# Shaping a minibinder for pneumococcal acyl carrier protein

The target is the acyl carrier protein of Streptococcus pneumoniae serotype 4, a small acidic protein that carries growing chains during fatty acid synthesis.

Target sequence: MAVFEKVQEIIVEELGKDASEVTLESTFDDLDADSLDLFQVISEIEDAFDIQIEAENDLKTVGDLVAYVEEQAK

Starting binder, 84 residues: SNLERREAREAQRIVEKLERKIDAAIEKVKGVPEVAREAKAFKRKIFAFLERQRGKLSPERAERKAKIYLRLLREKIAELLAQQ

Here is the predicted structure of the unmutated complex.
């Protein structure tokens, strides 16, 4: 499964959004994610890809997160 | 496997220890019912997530998450107290 599709799936499940609301341009504020929501999404992504995400404050959009995960999973 | 079951039990012990620490933090604000109620709601969200992670969480990941969750709960309580 492509990284975006998996990240989208996690966001949909954790935040209760429709898949159509989760695009590469979506910000986490757009998705109504508070700090606990974001941490839980990031935690699920870390576990799914077996990586550690340390740069949460630099990740403003879903696209930023996807790019980060793609680089770490190399 | 036996290793996986042992690690799952250790991760669960870490989660249970976190719950005791969170309950102690919430007890400290029992005299401010609105804050206590909101902190309990925050706790429920944390533990609903951790229950979904049951059996998937290594002890190392559990320890890291527990430290962060306790910090986030304490920050939430401080925020709620400032709003009183």
């Amino acid at each position: 499964m492509a990284v975006f599709e998996k990240v989208q799936e996690i966001i949909v499940e954790e935040l209760g959004k429709d898949a159509s609301e989760v695009t590469l341009e979506s910000t986490f504020d757009d998705l109504d994610a508070d700090s606990l929501d974001l941490f839980q999404v990031i935690s699920e992504i870390e576990d799914a890809f077996d990586i550690q995400i340390e740069a949460e404050n630099d990740l403003k959009t879903v696209g930023d997160l996807v790019a980060y995960v793609e680089e770490q999973a190399k | 496997s036996n290793l996986e079951r042992r690690e799952a039990r250790e991760a669960q012990r870490i989660v249970e220890k976190l719950e005791r620490k969170i309950d102690a933090a919430i007890e400290k604000v029992k005299g401010v019912p609105e804050v206590a109620r909101e902190a309990k709601a925050f706790k429920r969200k944390i533990f609903a997530f951790l229950e979904r992670q049951r059996g998937k969480l290594s002890p190392e990941r559990a320890e890291r998450k527990a430290k962060i969750y306790l910090r986030l709960l304490r920050e939430k309580i401080a925020e709620l107290l400032a709003q009183q």

The site on the target is mostly helical. Leu36 and Phe39 form a hydrophobic patch beside the polar Gln40 and Ser43, and around them lie the acidic Glu14, Asp34, Asp37, Glu44, Glu46 and Asp47. The binder faces this surface with its second and third helices.

All structures and outcomes here come from computational prediction, and none is measured. Each round alters the best design so far, which at first is the starting binder.

## 1. Tyr69Trp

If the Tyr69Trp variant were made, would it lose grip on the target? No, its predicted grip stays about the same. Tyr69, on the binder's third helix, rests against the target's Leu36, Phe39 and Gln40. Tryptophan keeps the Phe39 contact, leaves Leu36 and forms a hydrogen bond to Gln40. The gain and loss may roughly cancel, and tyrosine stays.

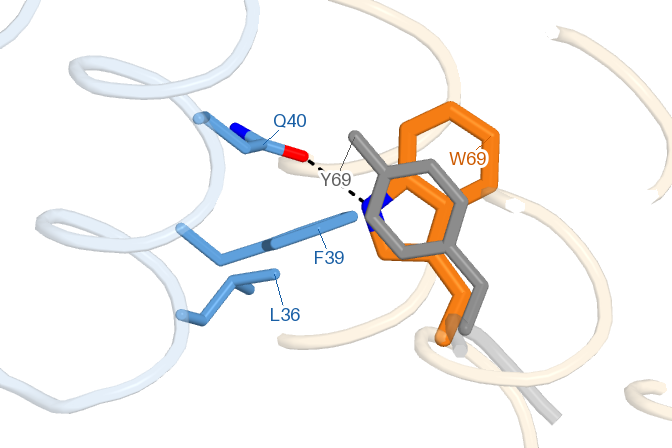
Tyr69Trp, with the old side chain in gray, the new one in orange and target residues Leu36, Phe39 and Gln40 in blue. These views use one predicted model apiece and draw its polar contacts as dashes; the description keeps to bonds found in a majority of the models.

## 2. Phe42Val/Ile68Arg

Does Phe42Val/Ile68Arg leave binding intact? Yes, predicted binding is essentially untouched. Beforehand, Phe42 on the binder's second helix touches the target's Leu36, and Ile68 on the third touches the target's Phe39. The variant cannot be placed reliably on the target, so contacts do not explain why a smaller side chain and a new charge are tolerated. Neither is kept.

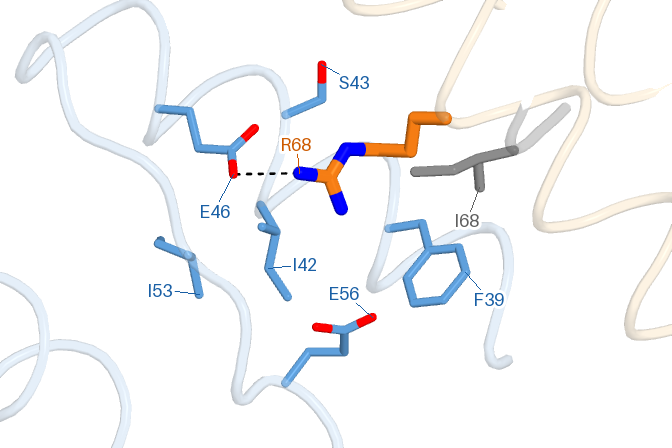
Ile68Arg, shown with target residues including Phe39, Ser43 and Glu46.

## 3. Phe49Arg

Does Phe49Arg impair binding to the target? Yes, binding is predicted to suffer. Phe49, on the binder's second helix, lies against the target's Glu14, Gln40 and Ser43. Arginine might seem a good match for an acidic neighborhood, but the variant has no dependable bound arrangement. A flat, rigid ring may fit this surface better than a flexible charged chain, and Phe49 remains.

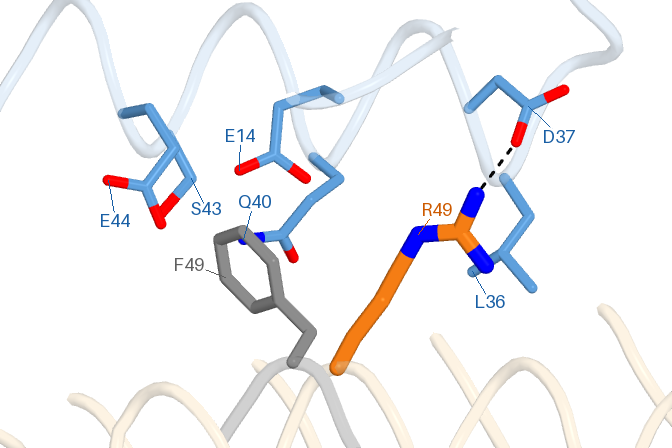
Phe49Arg, shown with target residues including Glu14, Gln40 and Ser43.

## 4. Ile68Met/Tyr69Glu

Would Ile68Met/Tyr69Glu make the binder better? Probably not; it looks worse in the prediction. Both original residues sit on the binder's third helix and touch the target's Phe39, and where their replacements lie is uncertain. Glutamate beside a hydrophobic patch on an acidic protein is a plausible cause, though methionine may share the blame. The starting binder is still the best design so far.

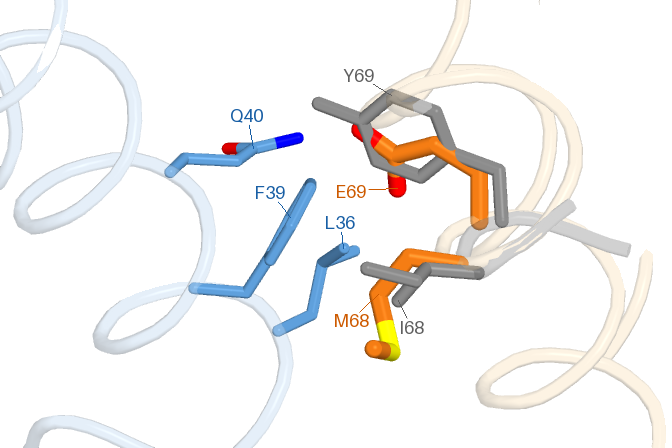
Ile68Met/Tyr69Glu, shown with the target's Leu36, Phe39 and Gln40.

## 5. Lys65Asp

Would a Lys65Asp variant lose its grip on the target? No, its grip is predicted to tighten. Lys65, on the binder's third helix, makes a hydrogen bond to the target's Ser43 and a salt bridge to its Asp47. Aspartate gives these up and sits against the target's Phe39. Meanwhile, the binder's Arg61 trades a salt bridge with the target's Asp50 for one with Glu46.

The contacts do not readily explain why an added negative charge helps here. Perhaps the shorter side chain lets its neighbors settle more favorably. Lys65Asp is carried forward.

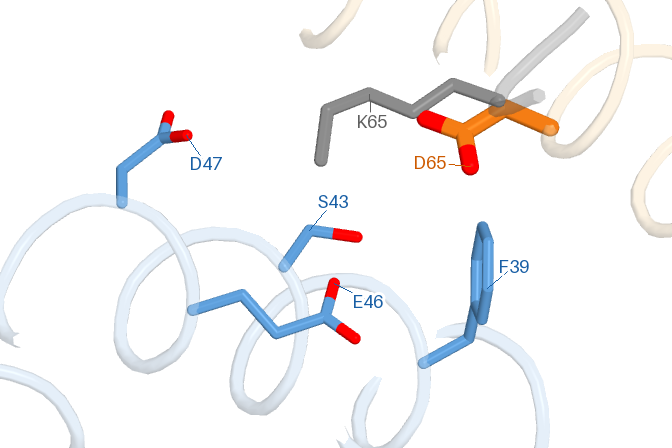
Lys65Asp, shown with the target's Phe39, Ser43, Glu46 and Asp47.

## 6. Phe49Leu

Does Phe49Leu leave binding intact? No, it severely impairs predicted binding. In the best design so far, the binder's Phe49 spreads across the target's Glu14, Gln40, Ser43 and Glu44. With leucine, no trustworthy placement emerges. Hydrophobicity alone seems insufficient at this position, where the breadth of the ring may matter. Phenylalanine stays.

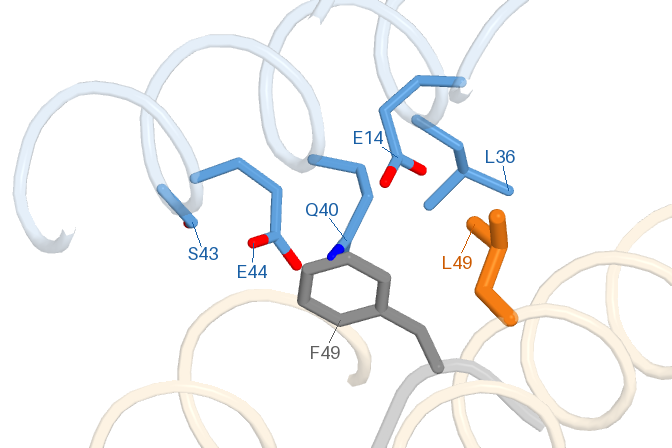
Phe49Leu, shown with target residues including Glu14, Gln40, Ser43 and Glu44.

## 7. Leu72Glu

Does Leu72Glu impair binding? Yes, modelled binding is greatly impaired. Leu72, on the binder's third helix, meets the target's Leu36, while the variant's contacts are uncertain. Burying a carboxylate against a hydrophobic patch means stripping away its water with no opposite charge to compensate, which could explain the loss. The substitution is dropped.

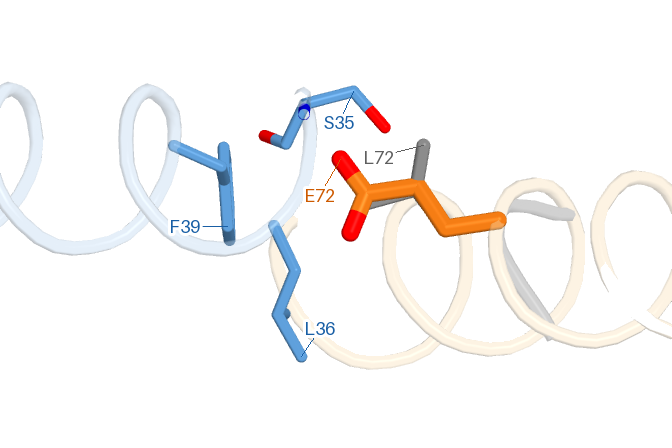
Leu72Glu, laid onto the earlier design's pose, with the target's Ser35, Leu36 and Phe39.

## 8. Lys45Leu/Arg64Glu

Would Lys45Leu/Arg64Glu make the binder better? Probably not; it is predicted to be far worse. Lys45, on the binder's second helix, touches the target's Leu36 and pairs with its Asp37. Arg64, on the binder's third helix, pairs with the target's Glu46.

The variant's position is unresolved, but neither replacement can make those salt bridges, and glutamate may repel Glu46. The cost cannot be divided between the substitutions, and both are set aside.

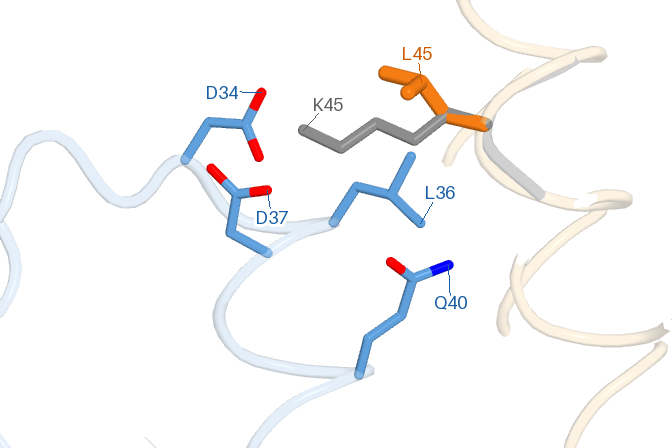
Lys45Leu, laid onto the earlier design's pose, with the target's Asp34, Leu36, Asp37 and Gln40.

## 9. Leu72Ala

If the Leu72Ala variant were made, would it lose grip? Yes, its grip is expected to loosen sharply. The binder's Leu72 reaches the target's Leu36, whereas the alanine variant finds no convincing fit. Alanine adds no charge, so this round and round 7 together suggest that the position needs hydrophobic bulk. Leucine is retained.

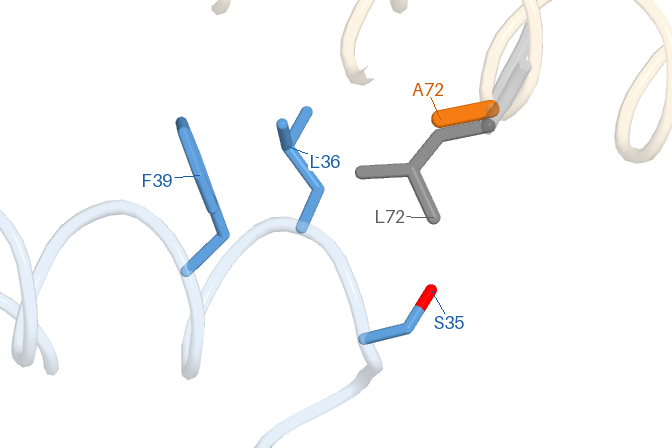
Leu72Ala, shown with the target's Ser35, Leu36 and Phe39.

## 10. Phe42Asn

Does Phe42Asn leave binding intact? Yes, computed binding is about the same. Asparagine touches the target's Leu36 as phenylalanine does, so binder position 42 appears not to need a ring. The binder's Leu72 loses its own contact with Leu36 at no evident cost, hinting that its value goes beyond that contact. With nothing gained, Phe42 stays.

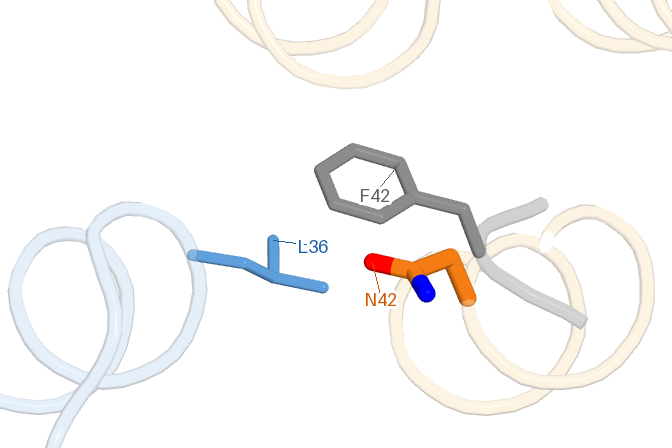
Phe42Asn, shown with the target's Leu36.

## 11. Arg52Ala/Tyr69Gly

Does Arg52Ala/Tyr69Gly impair binding? Yes, predicted binding falls steeply. Arg52, on the binder's second helix, forms a salt bridge with the target's Glu14, and the binder's Tyr69 covers the target's Leu36 and Phe39. The variant lacks both long side chains and cannot be positioned with confidence. Glycine also tends to destabilize helices. Either substitution could be responsible, and neither is kept.

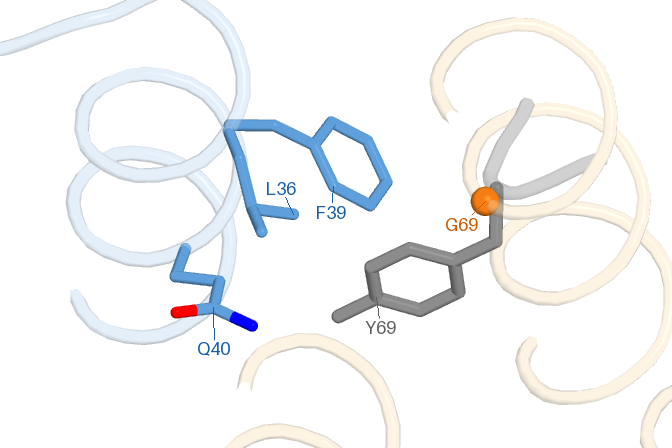
Tyr69Gly, laid onto the earlier design's pose, with the target's Leu36, Phe39 and Gln40.

## 12. Ile46Tyr

Would Ile46Tyr improve the binder? Probably not; the prediction looks much worse. Ile46, on the binder's second helix, nestles against the target's Leu36. No reliable picture of the tyrosine's contacts is available, but its long ring and polar tip may not fit a space suited to a compact hydrophobic residue. Ile46 remains.

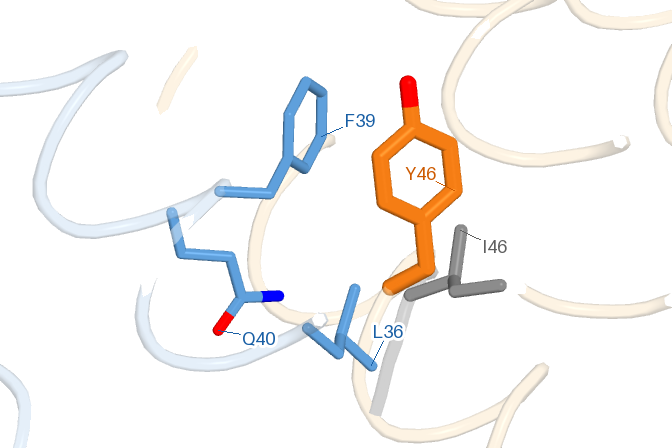
Ile46Tyr, shown with the target's Leu36, Phe39 and Gln40.

## 13. Gln53Lys

Would the binder lose grip with Gln53Lys? No, its predicted grip tightens greatly. Gln53, on the binder's second helix, donates a hydrogen bond to the target's Glu44. Lysine instead forms salt bridges with the target's Glu44 and Asp47. Placing a positive charge between neighboring carboxylates probably accounts for the gain. Gln53Lys joins Lys65Asp in the best design so far.

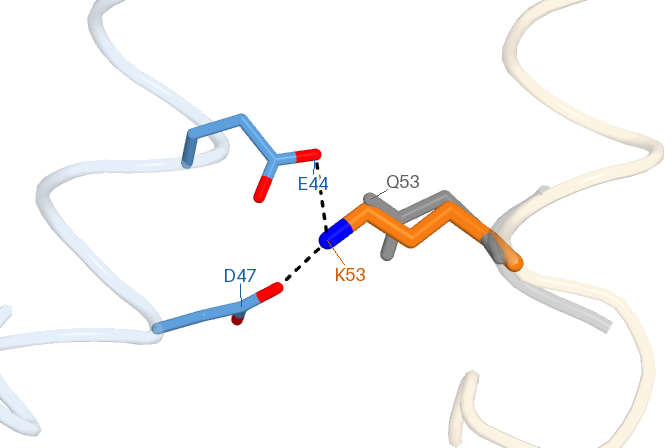
Gln53Lys, shown with the target's Glu44 and Asp47.

## 14. Phe49Ile/Arg71Leu

Does Phe49Ile/Arg71Leu leave binding intact? No, it badly weakens modelled binding. The binder's Phe49 now lies on the target's Gln40, Ser43 and Glu44, while Arg71, on the binder's third helix, makes no lasting contact with the target. How the variant would sit is unclear. Losing the ring is the likelier cause, given rounds 3 and 6, but Arg71Leu is not tested alone. Both are discarded.

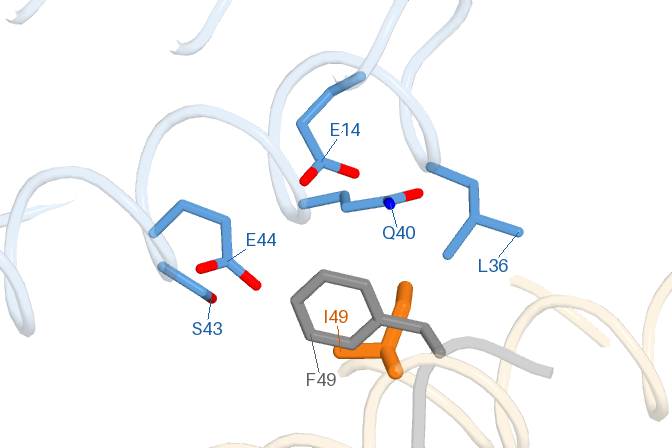
Phe49Ile, shown with target residues including Gln40, Ser43 and Glu44.

## 15. Lys45Asn

Does Lys45Asn impair binding to the target? Yes, binding is predicted to weaken. Asparagine preserves lysine's contact with the target's Leu36 but exchanges the salt bridge to Asp37 for a hydrogen bond to Gln40. Elsewhere, the binder's Lys53 gains a hydrogen bond to the target's Ser43, and the binder's Arg61 loses one to that serine's backbone. A neutral hydrogen bond seems a poor replacement for the charge pair, and Lys45 stays.

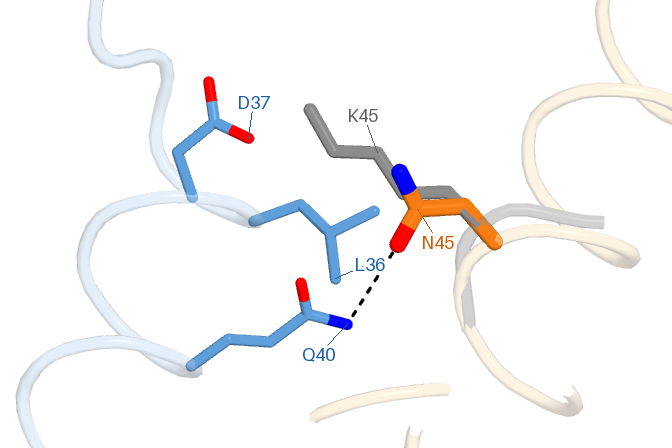
Lys45Asn, shown with the target's Leu36, Asp37 and Gln40.

## 16. Phe42Tyr/Tyr69Leu

Would Phe42Tyr/Tyr69Leu make the binder better? Probably, yes; predicted binding improves. The binder's Tyr42 keeps the contact with the target's Leu36. Its Leu69 touches only the target's Phe39, where tyrosine also reaches Leu36. Nearby, the binder's Phe49 gains contact with the target's Phe39 and leaves Glu44, and the binder's Lys53 and Arg61 gain hydrogen bonds to the target's Ser43.

The interface may be settling into a closer fit, though neither substitution can take the credit alone. Both are carried forward.

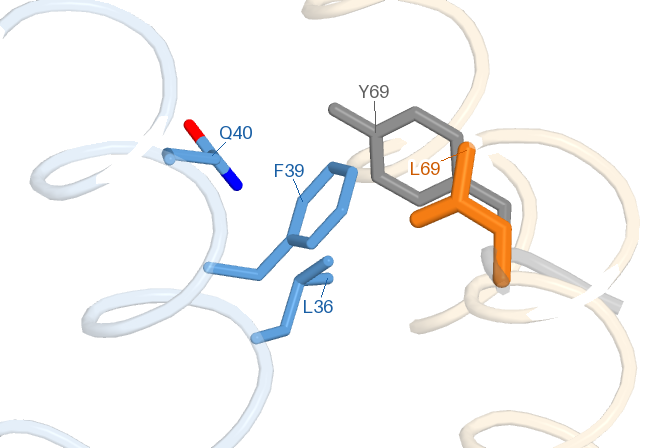
Tyr69Leu, shown with the target's Leu36, Phe39 and Gln40.

## 17. Lys53Asn

If the Lys53Asn variant were made, would it lose grip on the target? Yes, its computed grip loosens drastically. The binder's Lys53 has a hydrogen bond to the target's Ser43 and salt bridges to its Glu44 and Asp47. Asparagine, shorter and uncharged, only grazes Asp47. As in round 13, reach and positive charge appear to be what count here, and lysine is retained.

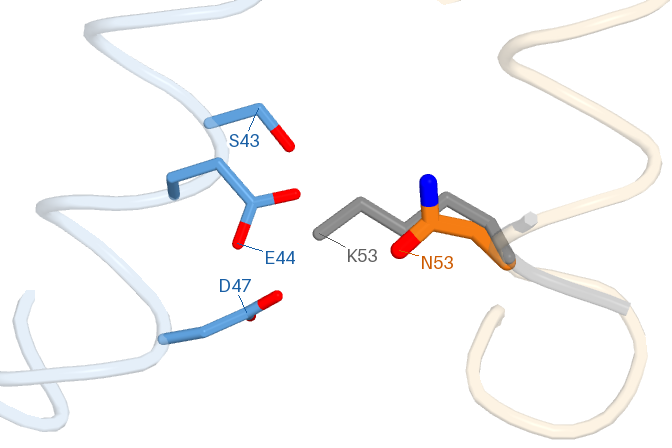
Lys53Asn, shown with the target's Ser43, Glu44 and Asp47.

## 18. Lys45Arg

Does Lys45Arg leave binding intact? Yes, and it is predicted to improve it. In the best design so far, the binder's Lys45 touches the target's Leu36 but no longer makes a salt bridge. Arginine keeps that contact and pairs with the target's Asp34 and Asp37. Its broad guanidinium group can probably span these carboxylates more easily than lysine's amine. The substitution is kept.

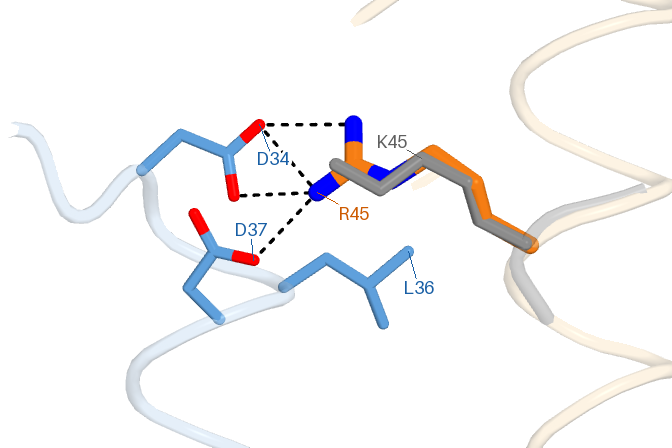
Lys45Arg, shown with the target's Asp34, Leu36 and Asp37.

## What this target wants from a binder

The best design overall carries Phe42Tyr/Lys45Arg/Gln53Lys/Lys65Asp/Tyr69Leu. It is predicted to bind far better than the starting binder, and its interface is modelled with confidence.

Final sequence: SNLERREAREAQRIVEKLERKIDAAIEKVKGVPEVAREAKAYKRRIFAFLERKRGKLSPERAERDAKILLRLLREKIAELLAQQ

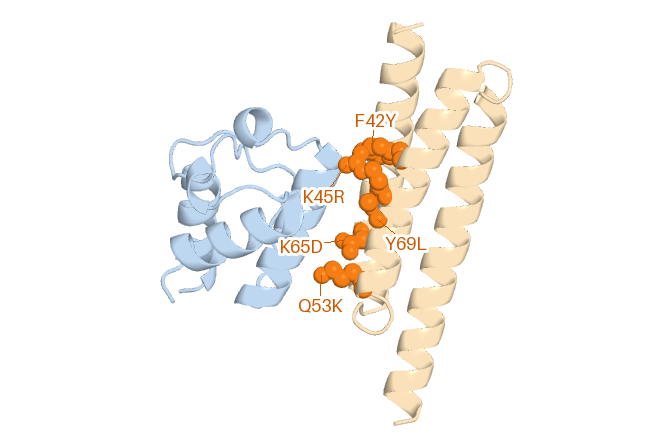
The final complex, with the target in pale blue, the binder in pale orange and the side chains that differ from the start as orange spheres.

The predictions favor hydrophobic cover for the target's Leu36 and Phe39, with a compact isoleucine at binder position 46, phenylalanine at 49 and leucine at 72. Binder position 69 accepts tyrosine or tryptophan and does best as leucine in combination with Tyr42. Position 42 is comparatively tolerant, and 68 may be too.

Around this patch, they favor long, positively charged side chains. The clearest cases are the binder's Lys53, facing the target's Glu44 and Asp47, and its Arg45, facing the target's Asp34 and Asp37. The binder's Arg52, Arg61 and Arg64 also form salt bridges, though none is tested alone. Positive charge is not preferred everywhere, since aspartate outperforms lysine at binder position 65.

Within the binder, the predictions argue against replacing the ring at 49 with an aliphatic or charged chain, putting a large ring at 46, making 72 tiny or acidic, and using short neutral residues at 45 or 53. Glutamate and glycine at 69 also look worth avoiding, although that evidence comes only from paired substitutions.